The target is a glutaredoxin domain-containing protein from Puccinia.

Target sequence: MSQDLAQKIEEIITKSAVVVFSKSHCPYCVKAVKTLKEIGREPVVVELDLVDEGEAQHEYIKKKTGQRTVPAIFIKTKFVGGNSELQALHADKQLEKMFE

Starting minibinder: RSRRAIRALLRGMTMTQMMEVMIDNGAMDENVAYMDGFDPKAPDAHERFRRFAIEALARAEERAQQ

The predicted pose of the binder on its target:
């Protein structure tokens, strides 16, 4: 049933302090992950172009969030957005506070 | 920094590490453009990207020195 895929995605989002839905060839995804590592947070990275069922996973994320592009970033289960939103939080010194 | 020096800098890096270097050195636009048609599963993907990264970084350094 398609519910197994949705449950897997929701578990990753719930169990991880930060998860980045990514593609291995995406420079903005690379920058987002780099920024998270710089503040001492190692994200769970899901490379949608490399995993089985990655297209279906991406469609689920698009439907859940309304965002069609990667990176799609969740912190403490909350959808943050993409790299632009992450960088804005970082520049405004609000990024670390998302983990509180 | 010469192409020889850039090649030495990138020695042993993964594609992700090379992408990070490009981002940090003013080659984000080149990075994005290259990856638009990129196939990460191609058997020579890493070496092709490495050669591209060397040229892109050399051009970014030339721009920075103008």
């Amino acid at each position: 049933m398609s519910q197994d895929l949705a449950q897997k995605i929701e578990e990753i989002i719930t169990k991880s302090a930060v998860v980045v839905f990514s593609k291995s060839h995406c420079p903005y995804c690379v920058k987002a992950v780099k920024t998270l590592k710089e503040i001492g947070r190692e994200p769970v990275v899901v490379e949608l172009d490399l995993v089985d069922e990655g297209e279906a996973q991406h469609e689920y994320i698009k439907k859940k969030t309304g965002q069609r592009t990667v990176p799609a970033i969740f912190i403490k289960t909350k959808f943050v957005g993409g790299n632009s939103e992450l960088q804005a939080l970082h520049a405004d010194k609000q990024l670390e506070k998302m983990f509180e | 920094r010469s192409r020889r020096a850039i090649r030495a800098l990138l020695r042993g890096m993964t594609m992700t590490q090379m992408m990070e270097v490009m981002i940090d050195n003013g080659a984000m636009d080149e990075n994005v453009a290259y990856m638009d048609g990129f196939d990460p599963k191609a058997p020579d993907a890493h070496e092709r990207f490495r050669r591209f990264a060397i040229e892109a970084l050399a051009r970014a350094e030339e721009r920075a020195q103008q």

All structures here are computer models, and each effect on binding is predicted from them, not measured.

## Variant 1

In the starting design, our first template, the binder's second helix sets Ile23 against target Val30 and Lys31, while its Asp24 forms a salt bridge with target Lys34. What do Ile23His and Asp24Ile do together?

Prediction: The pair is very harmful, and no reliable binding arrangement emerges. Giving up both a hydrophobic contact and a charge pair is the likely cause.

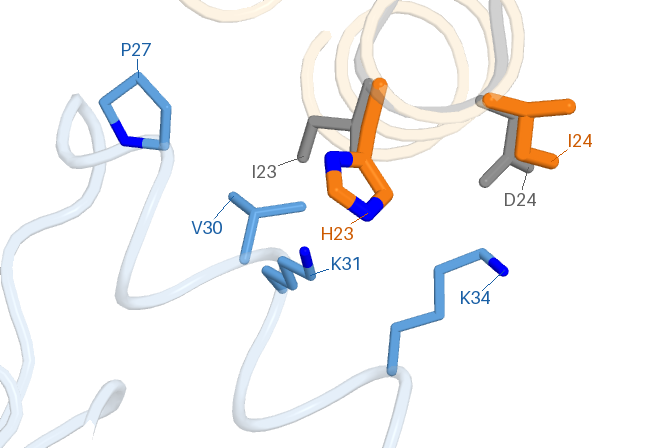
Ile23His and Asp24Ile overlaid on the template's pose, with old side chains gray, new ones orange, and target Pro27, Val30, Lys31 and Lys34 blue. Dashes in these pictures mark polar contacts in a single prediction; the discussion ignores those that don't recur across predictions.

## Variant 2

Binder Asp36, in the third helix, and Asp44, in a loop, make no lasting contact with the target. What follows from Asp36Ala with Asp44Gly?

Prediction: These mutations are helpful, and both enter the template. Neither new residue engages the target, so contacts do not explain the gain.

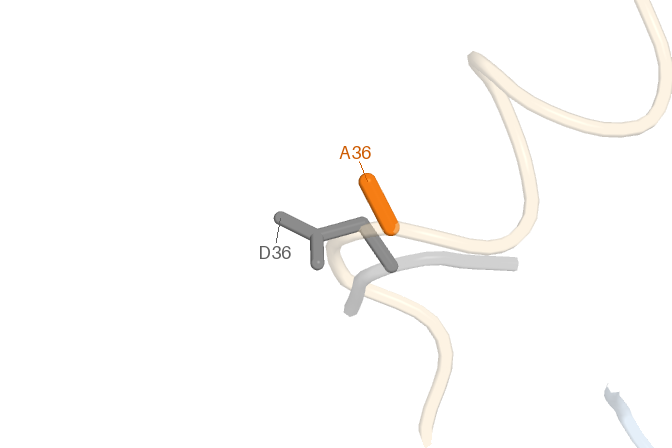
Asp36Ala, with no target residue close enough to draw.

## Variant 3

Met19, in the binder's second helix, lies against target His25, Pro27 and Val30, and the binder's loop residue Pro40 grazes that histidine. How does Met19Asp with Pro40Arg fare?

Prediction: It is severely harmful, leaving the binder's placement uncertain. Burying a carboxylate against proline and valine is probably costly, though the arginine may contribute.

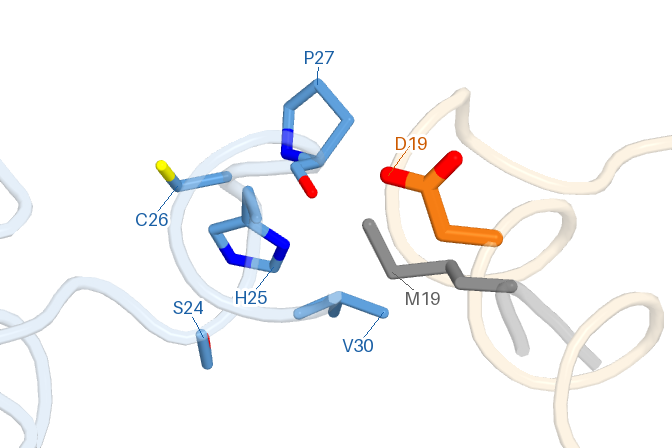
Met19Asp beside target Ser24, His25, Cys26, Pro27 and Val30.

## Variant 4

Neither Gly37 in the binder's third helix nor Glu62 in its fourth touches the target consistently. What should we expect of Gly37Lys plus Glu62Arg?

Prediction: The combination is helpful and is carried forward. Neither side chain gains a steady contact, so the benefit may be indirect, through a firmer helix or a more positive overall charge.

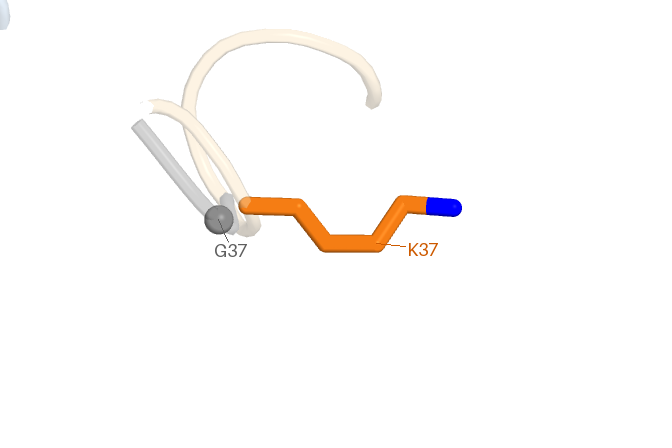
Gly37Lys, with no target residue within drawing range.

## Variant 5

Asn31 and Met35, a turn apart in the binder's third helix, both rest on target Pro27. What happens with Asn31Glu and Met35Lys?

Prediction: Together they are strongly harmful, and the modelled complex becomes unreliable. A proline ring offers charged groups no partner, which plausibly accounts for the loss.

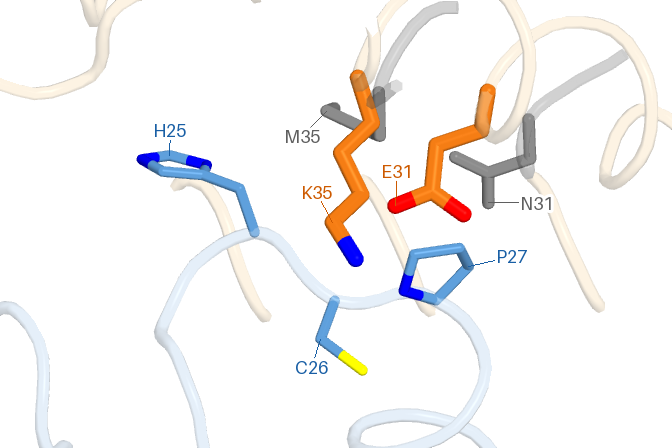
Met35Lys and Asn31Glu near target His25, Cys26 and Pro27.

## Variant 6

Binder Glu20, in the second helix, leans on target Lys34, while binder Met28, in the third, covers target Pro27 and Tyr28. What about Glu20Ile with Met28Ile?

Prediction: This variant is very harmful and has no well-defined position on the target. It removes an acid beside a lysine and trades flexible methionine for a branched side chain; either could be responsible.

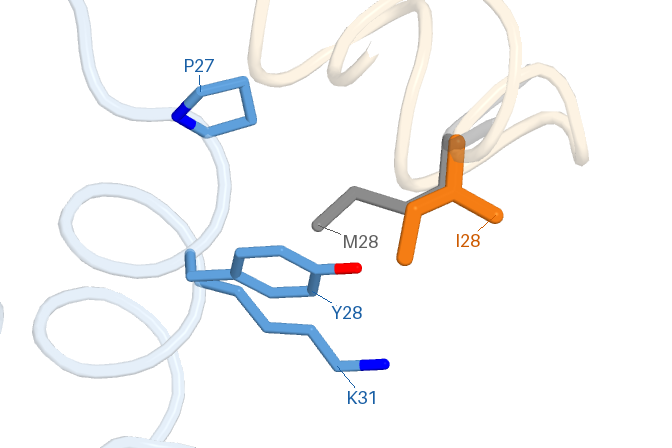
Met28Ile superimposed on the template's pose, with target Pro27, Tyr28 and Lys31.

## Variant 7

Binder Asn31 meets target Pro27. What does Asn31Ser, a smaller polar residue, do alone?

Prediction: The mutation is harmful, so asparagine stays. Serine still reaches the proline but probably covers less of its ring.

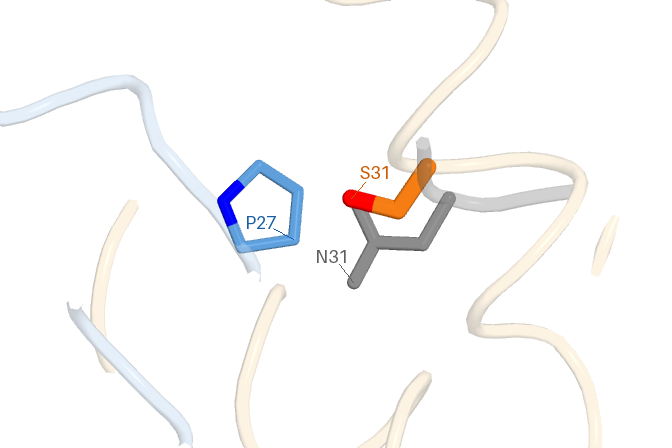
Asn31Ser next to target Pro27.

## Variant 8

In the current template, the binder's loop holds Pro40 against target His25. How does Pro40Ala compare?

Prediction: Alanine is harmful here, although it keeps the histidine contact. Proline restricts the backbone, so its removal may loosen the loop.

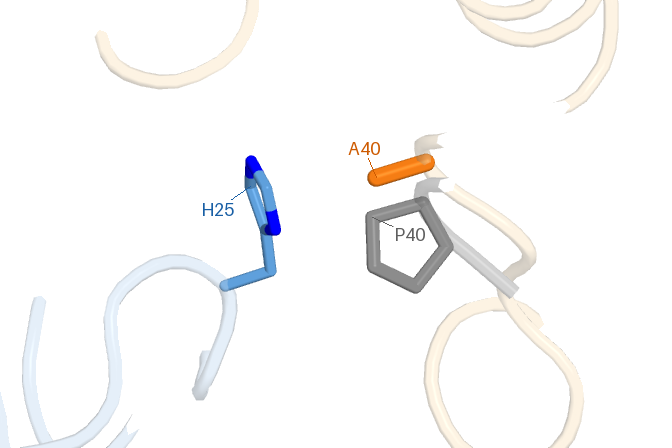
Pro40Ala next to target His25.

## Variant 9

Binder Glu20 lies alongside target Lys34. What if Glu20Lys reverses its charge?

Prediction: The reversal is highly harmful, and no trustworthy complex results. Repulsion between the two lysines probably replaces an attraction.

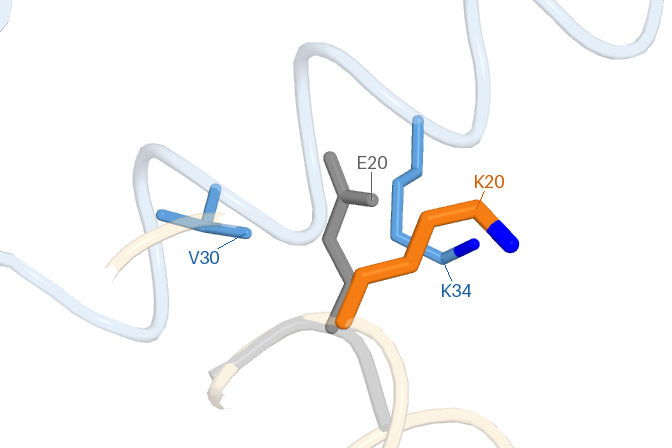
Glu20Lys overlaid on the template's pose, near target Val30 and Lys34.

## Variant 10

Return to binder Glu20, against target Lys34, and binder Met28, against target Pro27 and Tyr28. What comes of pairing Glu20Ile with Met28Tyr?

Prediction: This pairing is also very harmful, with the docking left unresolved. Tyrosine may be too bulky, but both variants at position 28 include Glu20Ile, which could explain both losses.

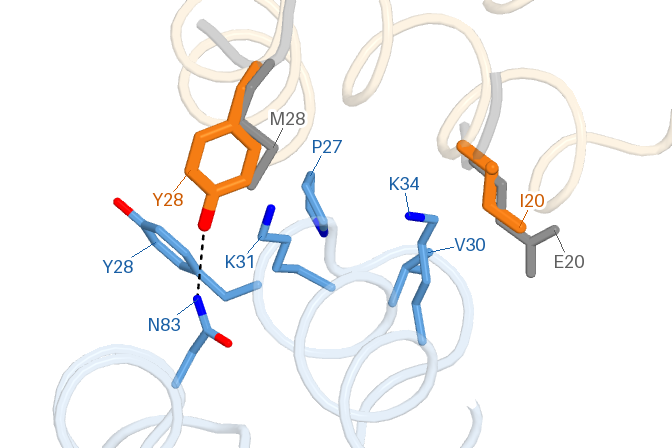
Met28Tyr and Glu20Ile among target Pro27, Tyr28, Val30, Lys31, Lys34 and Asn83.

## Variant 11

Phe38, in a binder loop, touches target His25, and binder Glu20 touches target Lys34. How do the conservative mutations Glu20Asp and Phe38Tyr play out?

Prediction: They are severely harmful. Both contacts survive, and the aspartate even forms a salt bridge with the lysine, so the contacts leave this loss unexplained.

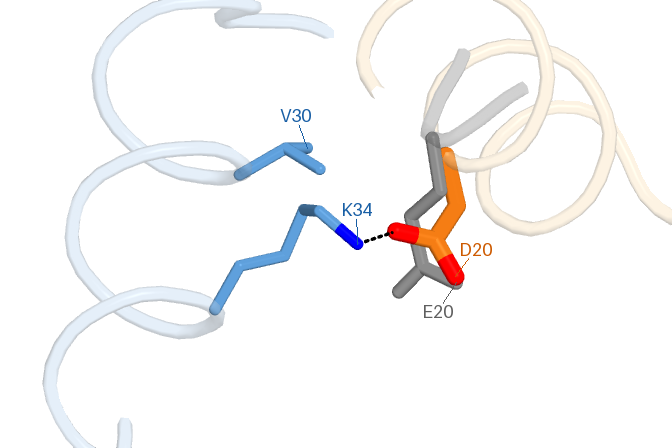
Glu20Asp with target Val30 and Lys34.

## Variant 12

Binder Ile23 sits against target Val30 and Lys31. What is the effect of Ile23Gln by itself?

Prediction: Glutamine is very harmful, and the binder cannot be placed with confidence. Valine and the hydrocarbon stem of lysine likely need a nonpolar partner, which also fits the variant containing Ile23His.

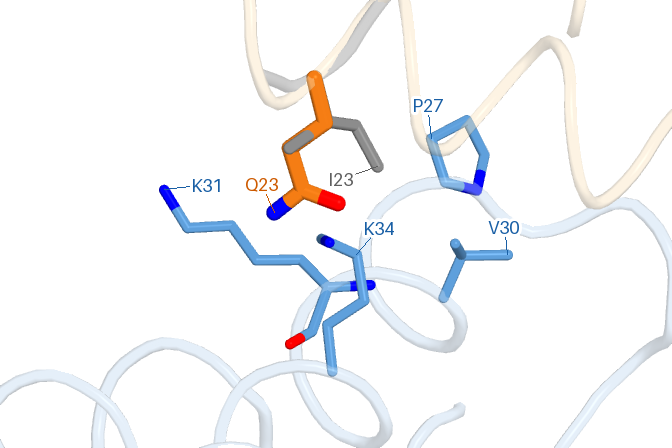
Ile23Gln laid over the template's pose, with target Pro27, Val30, Lys31 and Lys34.

## Variant 13

Binder Met35 contacts target Pro27, whereas Arg48, in the binder's fourth helix, has no regular target partner. Where do Met35Phe and Arg48Lys lead?

Prediction: The two are strongly harmful and yield no dependable binding mode. A rigid ring may not fit where methionine bends around the proline, though Arg48Lys cannot be excluded.

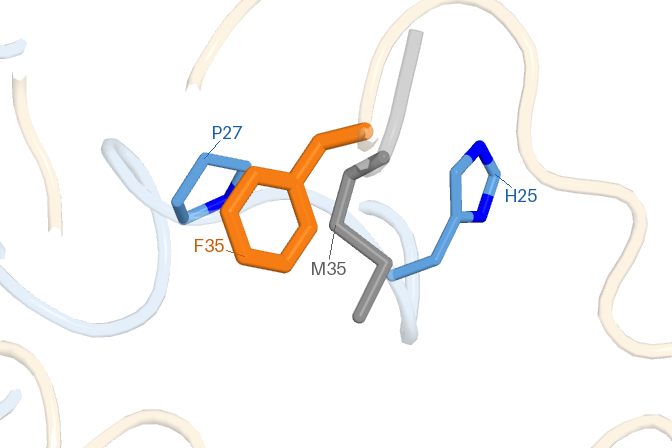
Met35Phe near target His25 and Pro27.

## Variant 14

Consider binder Glu20 again, beside target Lys34. How does Glu20His, with its mostly neutral ring, perform?

Prediction: Histidine is highly harmful, leaving the interface ill defined. This suggests that losing glutamate's charge or shape is costly even without a full charge reversal.

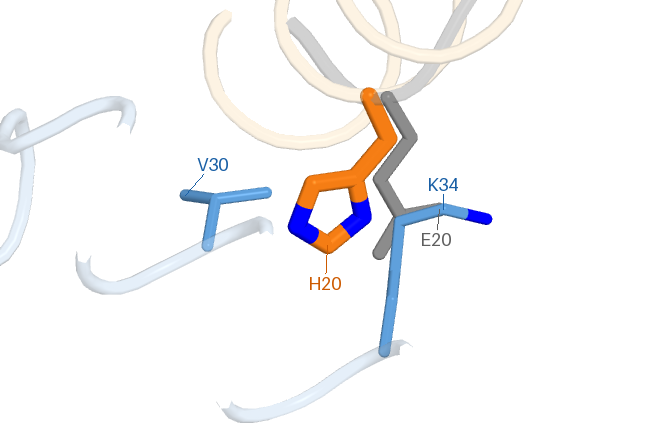
Glu20His superimposed on the template's pose, with target Val30 and Lys34.

## Variant 15

Ala45, in the binder's fourth helix, has no persistent contact with the target. What does Ala45Lys bring?

Prediction: It is harmless but no improvement, and the template stands. The lysine finds no target partner either, and binder Pro40 loses touch with target His25, hinting that this contact is dispensable.

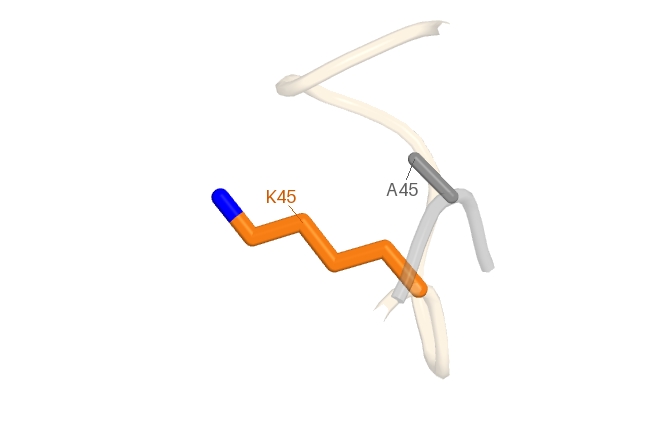
Ala45Lys, with no target residue near enough to show.

## Variant 16

Binder Asn31 presents a polar amide to target Pro27. What happens with Asn31Leu, similar in size but nonpolar?

Prediction: Leucine is helpful and joins the template. It keeps the proline contact, while binder Met19 parts from target His25. A hydrocarbon side chain probably matches the proline ring better than asparagine or serine does.

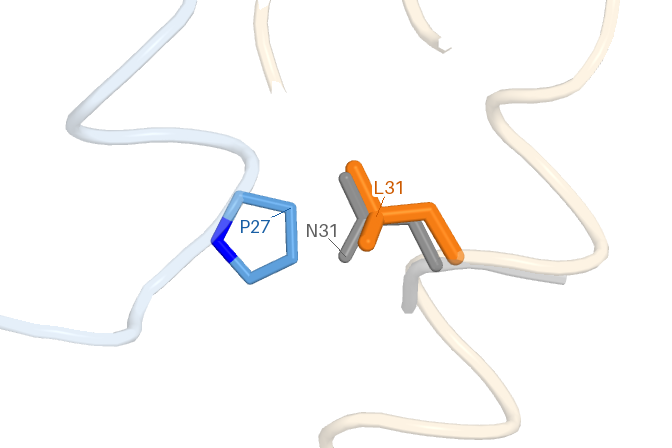
Asn31Leu beside target Pro27.

## Variant 17

Binder Glu20 still meets target Lys34, and binder Phe38 meets target His25. What results from Glu20Asp with Phe38Asn?

Prediction: The pair is harmful. Binder Asp20 keeps the contact with target Lys34 and adds a salt bridge, binder Ile23 also reaches that lysine, and binder Met19 regains target His25. The new asparagine, however, loses hold of the histidine. That may outweigh the gains, or the shorter acid may itself be unfavorable.

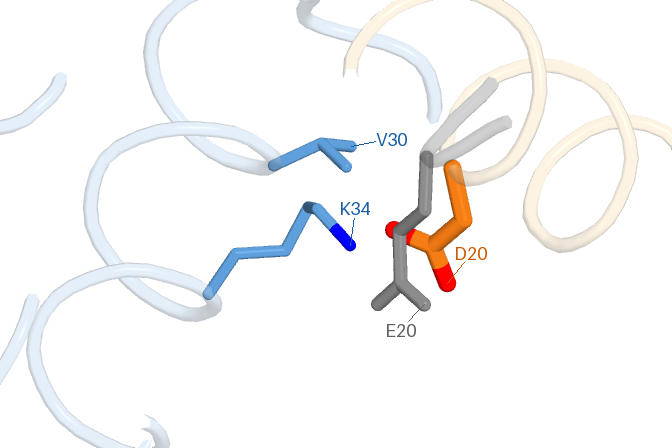
Glu20Asp alongside target Val30 and Lys34.

## Variant 18

Binder Leu31 now rests on target Pro27. What does enlarging it through Leu31Phe do?

Prediction: The larger residue is very harmful, and leucine is retained. Phenylalanine still touches the proline, and binder Met28 adds a contact with target Lys31. Contacts alone do not explain the loss, but the ring may be too bulky for this spot.

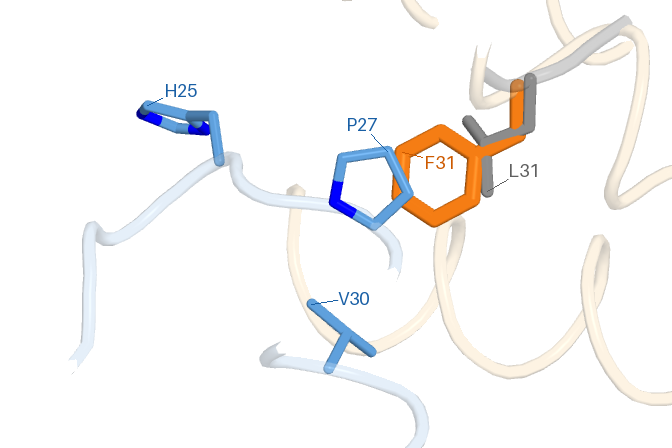
Leu31Phe with target His25, Pro27 and Val30.

## What the target wants

The best design comes from variant 16 and carries Asn31Leu, Asp36Ala, Gly37Lys, Asp44Gly and Glu62Arg. It is predicted to bind far better than the starting design.

Final sequence: RSRRAIRALLRGMTMTQMMEVMIDNGAMDELVAYMAKFDPKAPGAHERFRRFAIEALARAERRAQQ

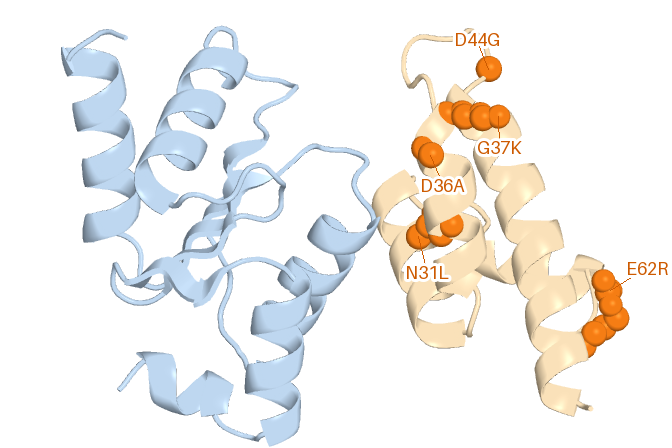
The whole final complex, with the target pale blue, the binder pale orange and side chains that differ from the start as orange spheres.

The predictions favor a nonpolar surface over the target helix bearing Pro27, Tyr28, Val30 and Lys31. Binder Met28, Leu31, Val32 and Met35 surround the proline, with Met28 and Val32 also meeting the tyrosine. Binder Met19 and Ile23 cover the valine, and Ile23 extends to target Lys31. Single mutations give the clearest guidance: binder position 31 prefers a medium aliphatic side chain to a polar or aromatic one, and position 23 prefers isoleucine to glutamine.

At one edge, target Lys34 pairs with binder Glu20 and Asp24, although Asp24 also sits near the like charge of target Glu38. At the other, the models favor keeping binder Phe38 against target His25 and proline at binder position 40. The four retained mutations outside the interface make the binder more positive, but they arrive in pairs, so their individual value is unknown.

The predictions argue against charged residues on the nonpolar patch, aromatic bulk at binder position 31 and perhaps 35, and replacing binder Glu20. They also caution that an added contact, even a salt bridge, need not mean a better design.